Designing a minibinder for catechol 2,3-dioxygenase

How does a small protein grip a surface that offers few large side chains to hold? The site on our target, catechol 2,3-dioxygenase from Actinomadura madurae, centres on an alanine-rich helix, with prolines and arginines around it. A binder must cover this low, largely nonpolar patch while accommodating the polar groups at its edges. All structures and binding effects here are computed estimates, and would need confirming by experiment.

Target sequence: MLTGVSHMGFTVADVRSAAAFYERLFGAPPDVRRIYDAPYTADQVGYPGARLDIAIFRIPGSDVRLELIQYLEPTGTPVDIETRNPGTAHLCLVTDDLAAEFARLASLGARPRSAAPVLITSGPNRGRHVAYFRDPQGLTIEIVEARHEERQ

Starting binder, 63 residues: SSRRMSKTQRKVYDALLQYALQYAADGDAENFANVLEFIRENFSSEQFREFLRKFDRKFRERQ

Backbone model:
């Protein structure tokens, strides 16, 4: 029986650069910063001789972690991770001050998909503001305004 | 007119001013440049000049 979420993982081209951004965004260094190259690692990912350079962060306010992986062996090929492309993913983070967090993400070098936060006008999230950003690695981060009840 | 900001744009603009003041005080040139680039790209030329005037005034007041 599945009992929860452990982490969200993203493969990145340069884990050192990616980790520097998330350290600024989360206000803390990664919990794990190491190379994994044991025989079990190769079996786990299905690549003989795999060498993974990994950074793992606690996500503020959650037990879920963000895992950033650079494949040193085998190296991968960059793909088009535009959000319209099937198979892409994004991480959505909750904030108690959407305008301030929007400004902070932009100031850290993330590029928003809109000039300002967007109001949700229908459905279960009606009344909340949201925004998509591309981080400097090209990964999509979404921010969403906390529900009134979640702020308590 | 190109000078009109929504309430949400105004909040973002005001927050960016506070971050710019903090980055300048900390000597964080990279993030300060990111703020200026964002204002230049997403606001009018008049709003960008107003931002700089407000920044200069407030930064001098905090010395």
């Amino acid at each position: 029986m599945l009992t929860g979420v452990s982490h969200m993982g993203f493969t990145v081209a340069d884990v050192r650069s990616a980790a520097a951004f998330y350290e600024r965004l989360f206000g803390a260094p990664p919990d794990v910063r190491r190379i994994y190259d044991a025989p079990y690692t190769a079996d786990q990912v299905g690549y003989p001789g795999a060498r993974l350079d990994i950074a793992i962060f606690r996500i503020p306010g959650s037990d879920v972690r963000l895992e950033l992986i650079q494949y040193l062996e085998p190296t991968g090929t960059p793909v088009d991770i535009e959000t319209r492309n099937p198979g892409t993913a994004h991480l959505c983070l909750v904030t108690d001050d959407l305008a301030a967090e929007f400004a902070r993400l932009a100031s850290l070098g993330a590029r928003p998909r809109s000039a300002a936060p967007v109001l949700i006008t229908s459905g279960p999230n009606r009344g909340r503001h949201v925004a998509y950003f591309r981080d400097p690695q090209g990964l999509t981060i979404e921010i969403v305004e906390a529900r009134h009840e979640e702020r308590q | 007119s190109s000078r009109r900001m929504s309430k949400t744009q105004r909040k973002v603009y005001d927050a960016l001013l506070q971050y710019a003041l903090q980055y300048a005080a900390d000597g964080d040139a990279e993030n300060f440049a990111n703020v200026l680039e964002f204002i230049r790209e997403n606001f009018s030329s008049e709003q960008f000049r107003e931002f700089l005037r407000k920044f200069d005034r407030k930064f001098r007041e905090r010395q």

The binder meets the site with its first two helices. Each design below makes one mutation in the binder and is compared with the working design, meaning the best so far, which is initially the starting binder.

1. Does glutamate in place of Asn31 reduce binding? This asparagine, in the binder's second helix, rests against the target's Leu108. Result: no, predicted binding holds about level. Glu31 forms a salt bridge with the target's Arg24 but gives up the Leu108 contact, and the two changes may cancel. Asn31 stays.

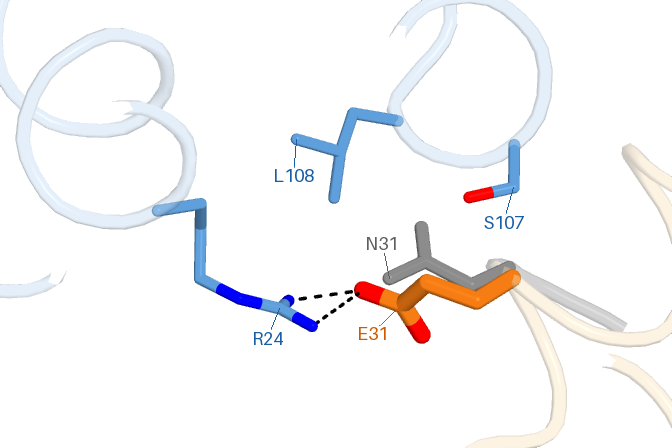
Glutamate (orange) in place of the binder's Asn31 (gray), with the target's Arg24, Ser107 and Leu108 in blue. Each close-up shows one of several predicted models, with close polar atoms joined by dashes; some don't hold up in repeat predictions, and the text doesn't count them.

2. Is there any binding penalty from histidine in place of Lys11? The lysine, in the first helix, lies against the target's Ala99. Result: yes, a large predicted penalty. The model finds no reliable placement for the binder, so new contacts cannot be read. Perhaps a rigid ring cannot follow the surface as lysine's flexible chain does. Lys11 stays.

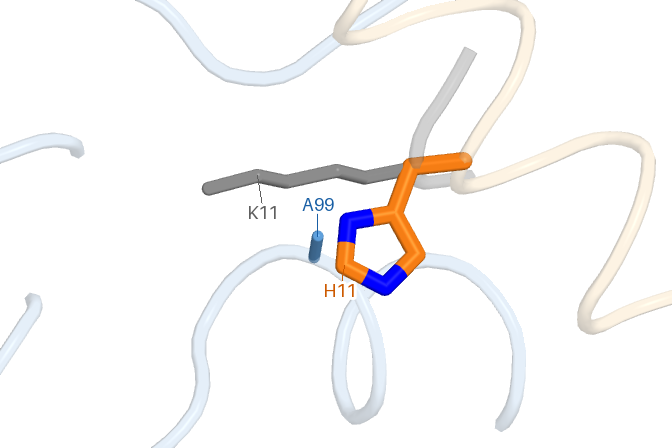
Histidine in place of the binder's Lys11, with the target's Ala99.

3. Should we worry about aspartate in place of Tyr19? This first-helix tyrosine covers the target's Ala103 and Arg104 and hydrogen-bonds to the backbone of its Ala100. Result: yes, binding is predicted to worsen. The binder's position becomes uncertain. A short, charged side chain is probably a poor cover for a nonpolar patch, even with an arginine nearby. The mutation is dropped.

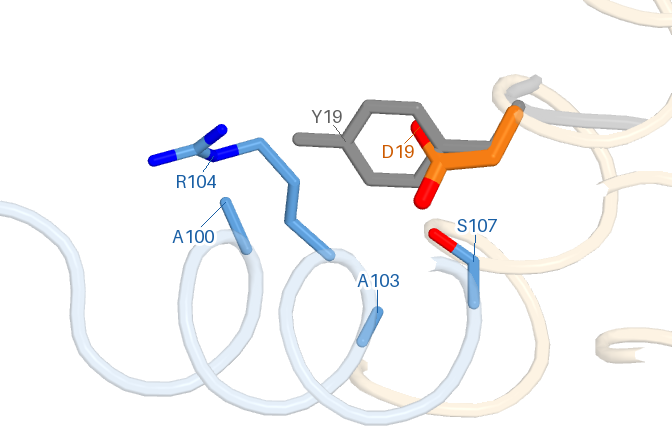
Aspartate in place of the binder's Tyr19, with the target's Ala100, Ala103, Arg104 and Ser107.

4. Is isoleucine in place of Val12 a favourable change? The valine, in the first helix, nestles against the target's Ala99, Phe102 and Pro117. Result: it is neutral in the prediction. Ile12 keeps these partners and also reaches Ala103. Elsewhere, the binder's Lys11 gains a salt bridge to the target's Asp97, and its Leu16 and Tyr19 meet the target's Ser107, but its Tyr19 and Asn34 lose their hydrogen bonds to the target's backbone. Gains and losses seem to balance, and Val12 stays.

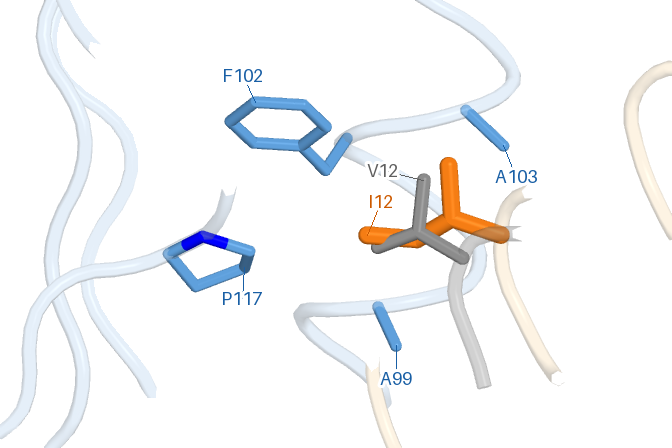
Isoleucine in place of the binder's Val12, with the target's Ala99, Phe102, Ala103 and Pro117.

5. Is binding gained or reduced with leucine in place of Phe38? This second-helix ring sits against the target's Phe102, Ala106 and Pro112. Result: predicted binding is greatly reduced. No dependable arrangement of the complex emerges. Leucine is also hydrophobic, so the loss suggests that the ring's size and flat shape matter here. Phe38 stays.

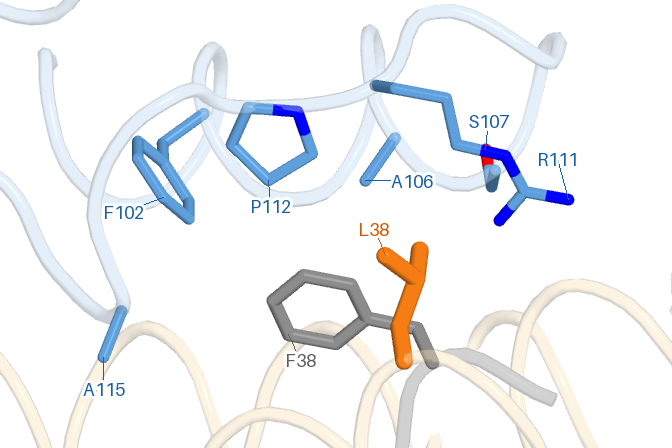
Leucine in place of the binder's Phe38, with target residues including Phe102, Ala106 and Pro112.

6. Does leucine in place of Tyr19 reduce binding? The tyrosine, as before, contacts the target's Ala103 and Arg104 and the backbone of its Ala100. Result: no, it increases predicted binding. Leu19 loses the hydrogen bond but still lies against Ala103 and Arg104. Taken with the aspartate result, this suggests that nonpolar cover matters more here than a polar bond. Leu19 joins the working design.

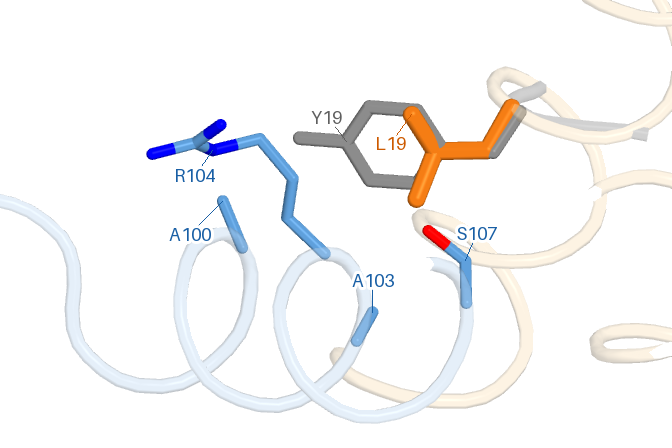
Leucine in place of the binder's Tyr19, with the target's Ala100, Ala103, Arg104 and Ser107.

7. Is there any penalty from leucine in place of Ala15? This first-helix alanine only grazes the target's Ala99, Ala100 and Ala103. Result: yes, the model predicts a penalty. Leu15 presses on Ala99 and Ala100, and the binder's Asn34 reaches the target's Gly109, but the binder's Leu19 loses touch with the target's Arg104. The added bulk may wedge the helices apart. Ala15 stays.

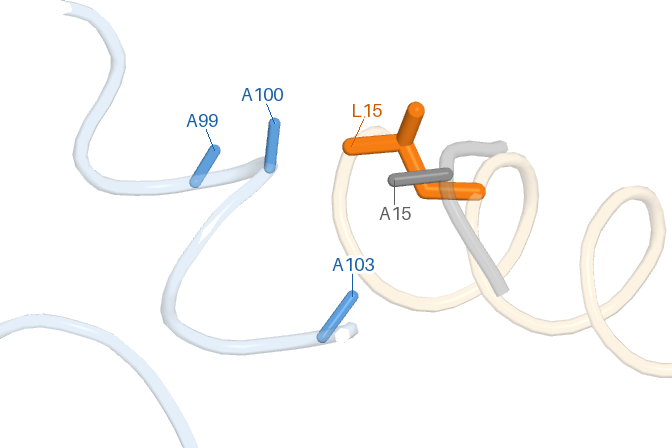
Leucine in place of the binder's Ala15, with the target's Ala99, Ala100 and Ala103.

8. Should we worry about tryptophan in place of Lys11? The lysine's partner on the target is Ala99. Result: yes, binding is expected to be far worse. As with histidine, the binder cannot be placed with confidence. Both rings may be too rigid or wide for this spot, or the lysine's positive charge may matter. The mutation is dropped.

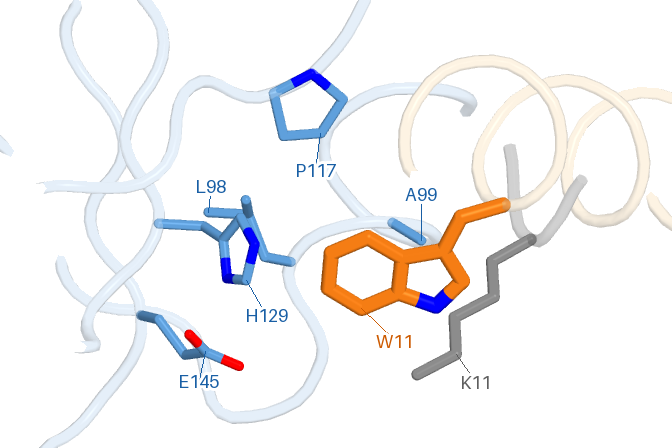
Tryptophan in place of the binder's Lys11, with the target's Leu98, Ala99, Pro117, His129 and Glu145.

9. Is histidine in place of Asn31 a favourable change? In the working design, the asparagine only brushes the target's Arg24, Ser107 and Leu108. Result: yes, the prediction is favourable. His31 hydrogen-bonds to Arg24 and lies against both Arg24 and Leu108. Its ring seems to serve a polar and a nonpolar neighbour together, whereas glutamate engaged only the arginine. His31 is carried forward alongside Leu19.

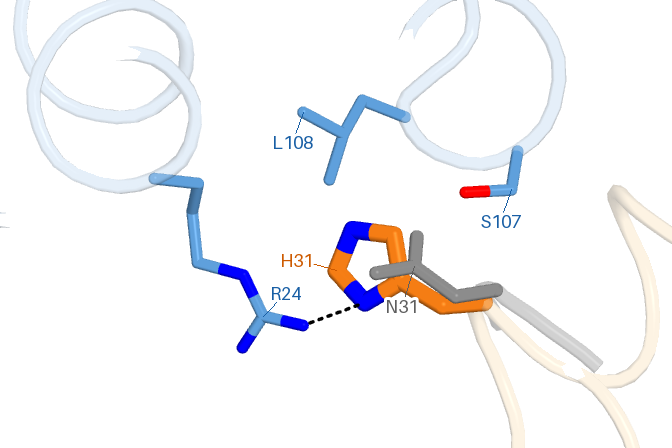
Histidine in place of the binder's Asn31, with the target's Arg24, Ser107 and Leu108.

10. Is binding gained or reduced with isoleucine in place of Leu16? This first-helix leucine rests on the target's Ala103. Result: it is reduced in the model. Ile16 still touches Ala103, so the contacts do not explain the loss. Isoleucine branches closer to the backbone, which may suit the helix or its packing less well. Leu16 stays.

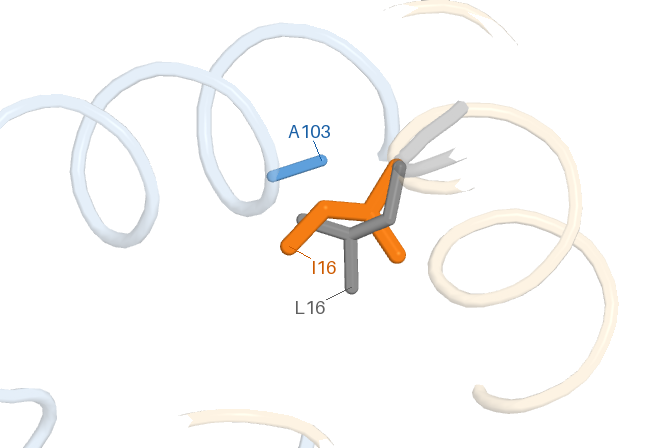
Isoleucine in place of the binder's Leu16, with the target's Ala103.

11. Does threonine in place of Asn34 reduce binding? The asparagine, in the second helix, lies against the target's Ser107 and hydrogen-bonds to its backbone. Result: no, computed binding holds. Thr34 keeps the contact without the bond, and the binder's Val12 picks up the target's Ala103. That hydrogen bond appears dispensable, but with no clear gain, Asn34 stays.

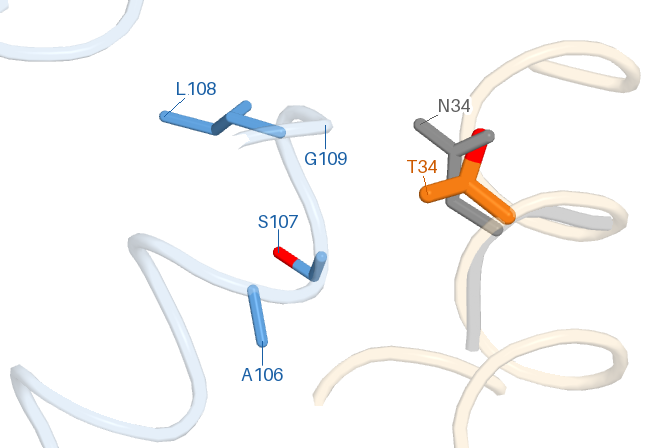
Threonine in place of the binder's Asn34, with the target's Ala106, Ser107, Leu108 and Gly109.

12. Is there any penalty from histidine in place of Leu16? The leucine's contact is again the target's Ala103. Result: yes, a heavy one is predicted. His16 still meets Ala103, but the binder's Lys11 and Val35 lose the target's Ala99 and Ser107, respectively. A polar ring may unsettle both binder helices. Since isoleucine also falls short, leucine's shape probably matters as well as its hydrophobicity, and it stays.

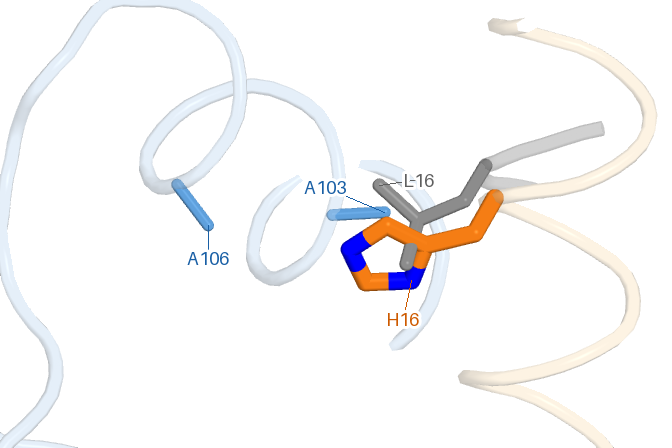
Histidine in place of the binder's Leu16, with the target's Ala103 and Ala106.

13. Should we worry about threonine in place of Val35? This second-helix valine sits against the target's Ser107. Result: no, it seems to leave predicted binding alone. Thr35 makes only a glancing contact with Ser107, while the binder's Val12 adds the target's Ala103. Threonine's valine-like shape may explain the tolerance. The working design keeps Val35.

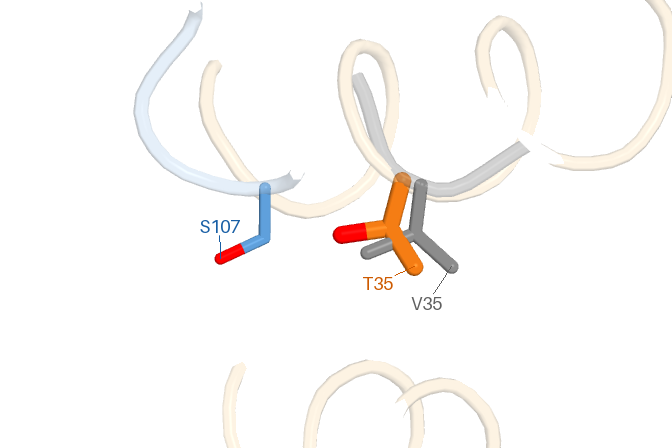
Threonine in place of the binder's Val35, with the target's Ser107.

14. Is isoleucine in place of Glu50 a favourable change? The glutamate, in the binder's third helix, has no lasting contact with the target. Result: it is predicted to be neither favourable nor harmful. Ile50 also stays clear of the target, which probably explains the indifference. The binder's Val12 gains the target's Ala103, without evident benefit. Glu50 stays.

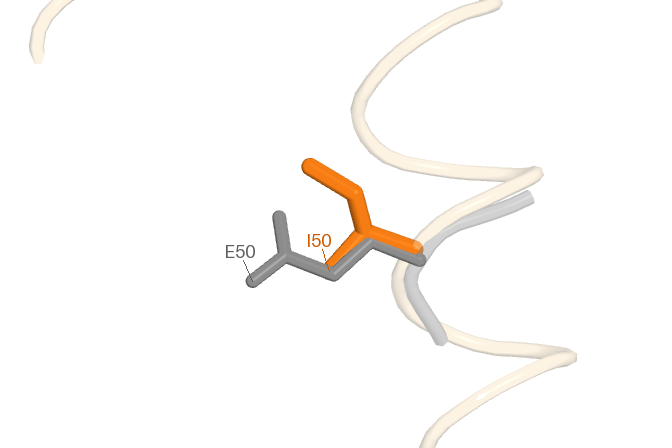
Isoleucine in place of the binder's Glu50, with no target residue near enough to draw.

15. Is binding gained or reduced with isoleucine in place of Thr8? The threonine, early in the first helix, touches the target's Pro117. Result: the model predicts a gain. Ile8 keeps Pro117 and reaches the target's His129, while the binder's Gln9 settles against the target's Ala116. A larger, fully nonpolar side chain likely covers these rings better. Ile8 joins Leu19 and His31 in the working design.

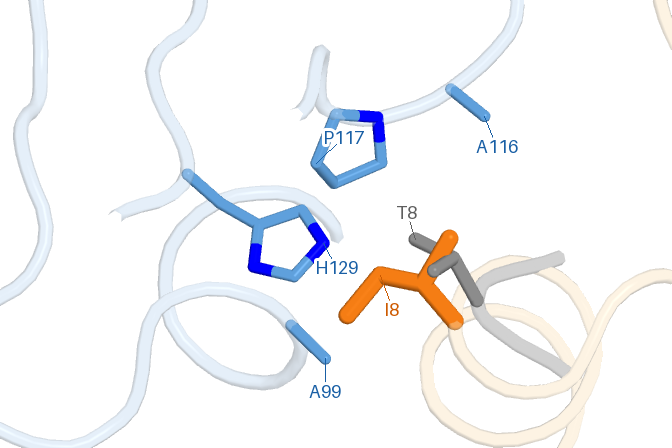
Isoleucine in place of the binder's Thr8, with the target's Ala99, Ala116, Pro117 and His129.

16. Does serine in place of Ala15 reduce binding? The alanine skims the target's Ala99, Ala100 and Ala103. Result: no, binding is expected to hold. Ser15 skims the same residues. Set beside the leucine result, this suggests that small size matters more than polarity here. Ala15 stays.

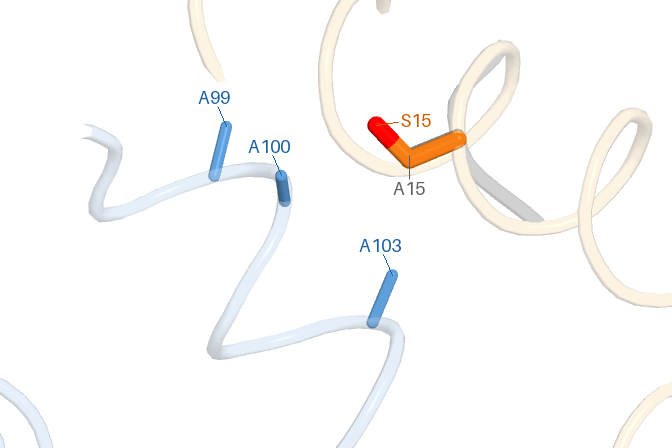
Serine in place of the binder's Ala15, with the target's Ala99, Ala100 and Ala103.

17. Is there any penalty from methionine in place of Lys54? This third-helix lysine does not consistently touch the target. Result: none is predicted, and no bonus either. Met54 likewise seems too far from the interface to matter, although the binder's Val12 again adds the target's Ala103. Lys54 stays.

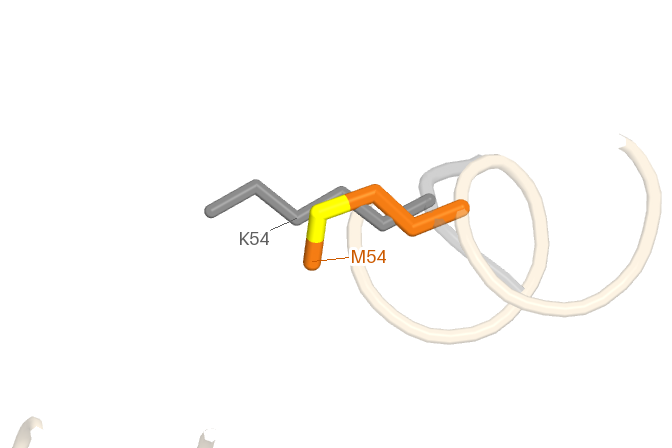
Methionine in place of the binder's Lys54, with no target residue near enough to draw.

18. Should we worry about isoleucine in place of Glu50, now that Ile8 is present? The glutamate still makes no regular contact with the target. Result: no, predicted binding is again about the same. Ile50 finds no partner, and the binder's Val12 once more meets the target's Ala103. That contact recurs across unrelated neutral mutations, so it probably counts for little. Glu50 stays.

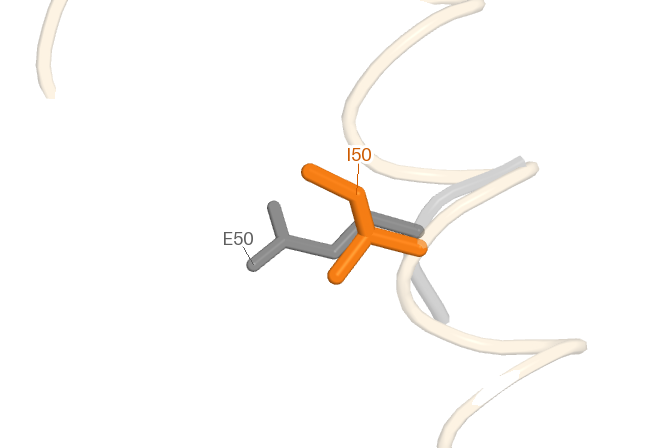
Isoleucine in place of the binder's Glu50, again with no target residue close enough to show.

The best design overall is that of paragraph 15, with isoleucine in place of Thr8, leucine in place of Tyr19 and histidine in place of Asn31. It is predicted to bind far better than the starting binder, and its interface is modelled with confidence.

Final binder: SSRRMSKIQRKVYDALLQLALQYAADGDAEHFANVLEFIRENFSSEQFREFLRKFDRKFRERQ

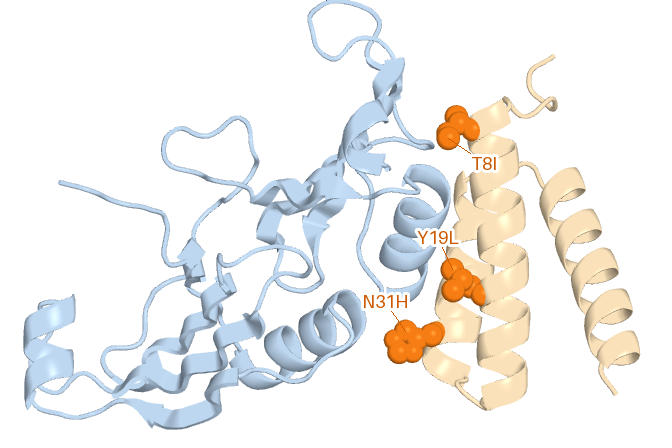
The whole final complex, with the target in pale blue, the binder in pale orange and the side chains that differ from the start as orange spheres.

What does this target want? Along the binder's first helix, the predictions favour closely fitted nonpolar side chains: Ile8 on the target's Pro117 and His129, valine or isoleucine at 12 against its Ala99, Phe102 and Pro117, and leucines at 16 and 19 over its Ala103. They also favour lysine at 11 and a small residue at 15. On the second helix, they favour Phe38, which finishes against the target's Ala106 and Pro112, and His31 against its Arg24 and Leu108.

Polar contacts complete the modelled interface. The binder's Asp28 and Glu41 form salt bridges with the target's Arg24 and Arg111, and its Tyr23 hydrogen-bonds to the target's Ser107, though these binder positions go untested. Binder positions 34 and 35 each tolerate threonine, and the changes at 50 and 54 make little difference. The predictions advise against rings at 11, bulk at 15, isoleucine or histidine at 16, aspartate at 19 and trading the ring at 38 for leucine.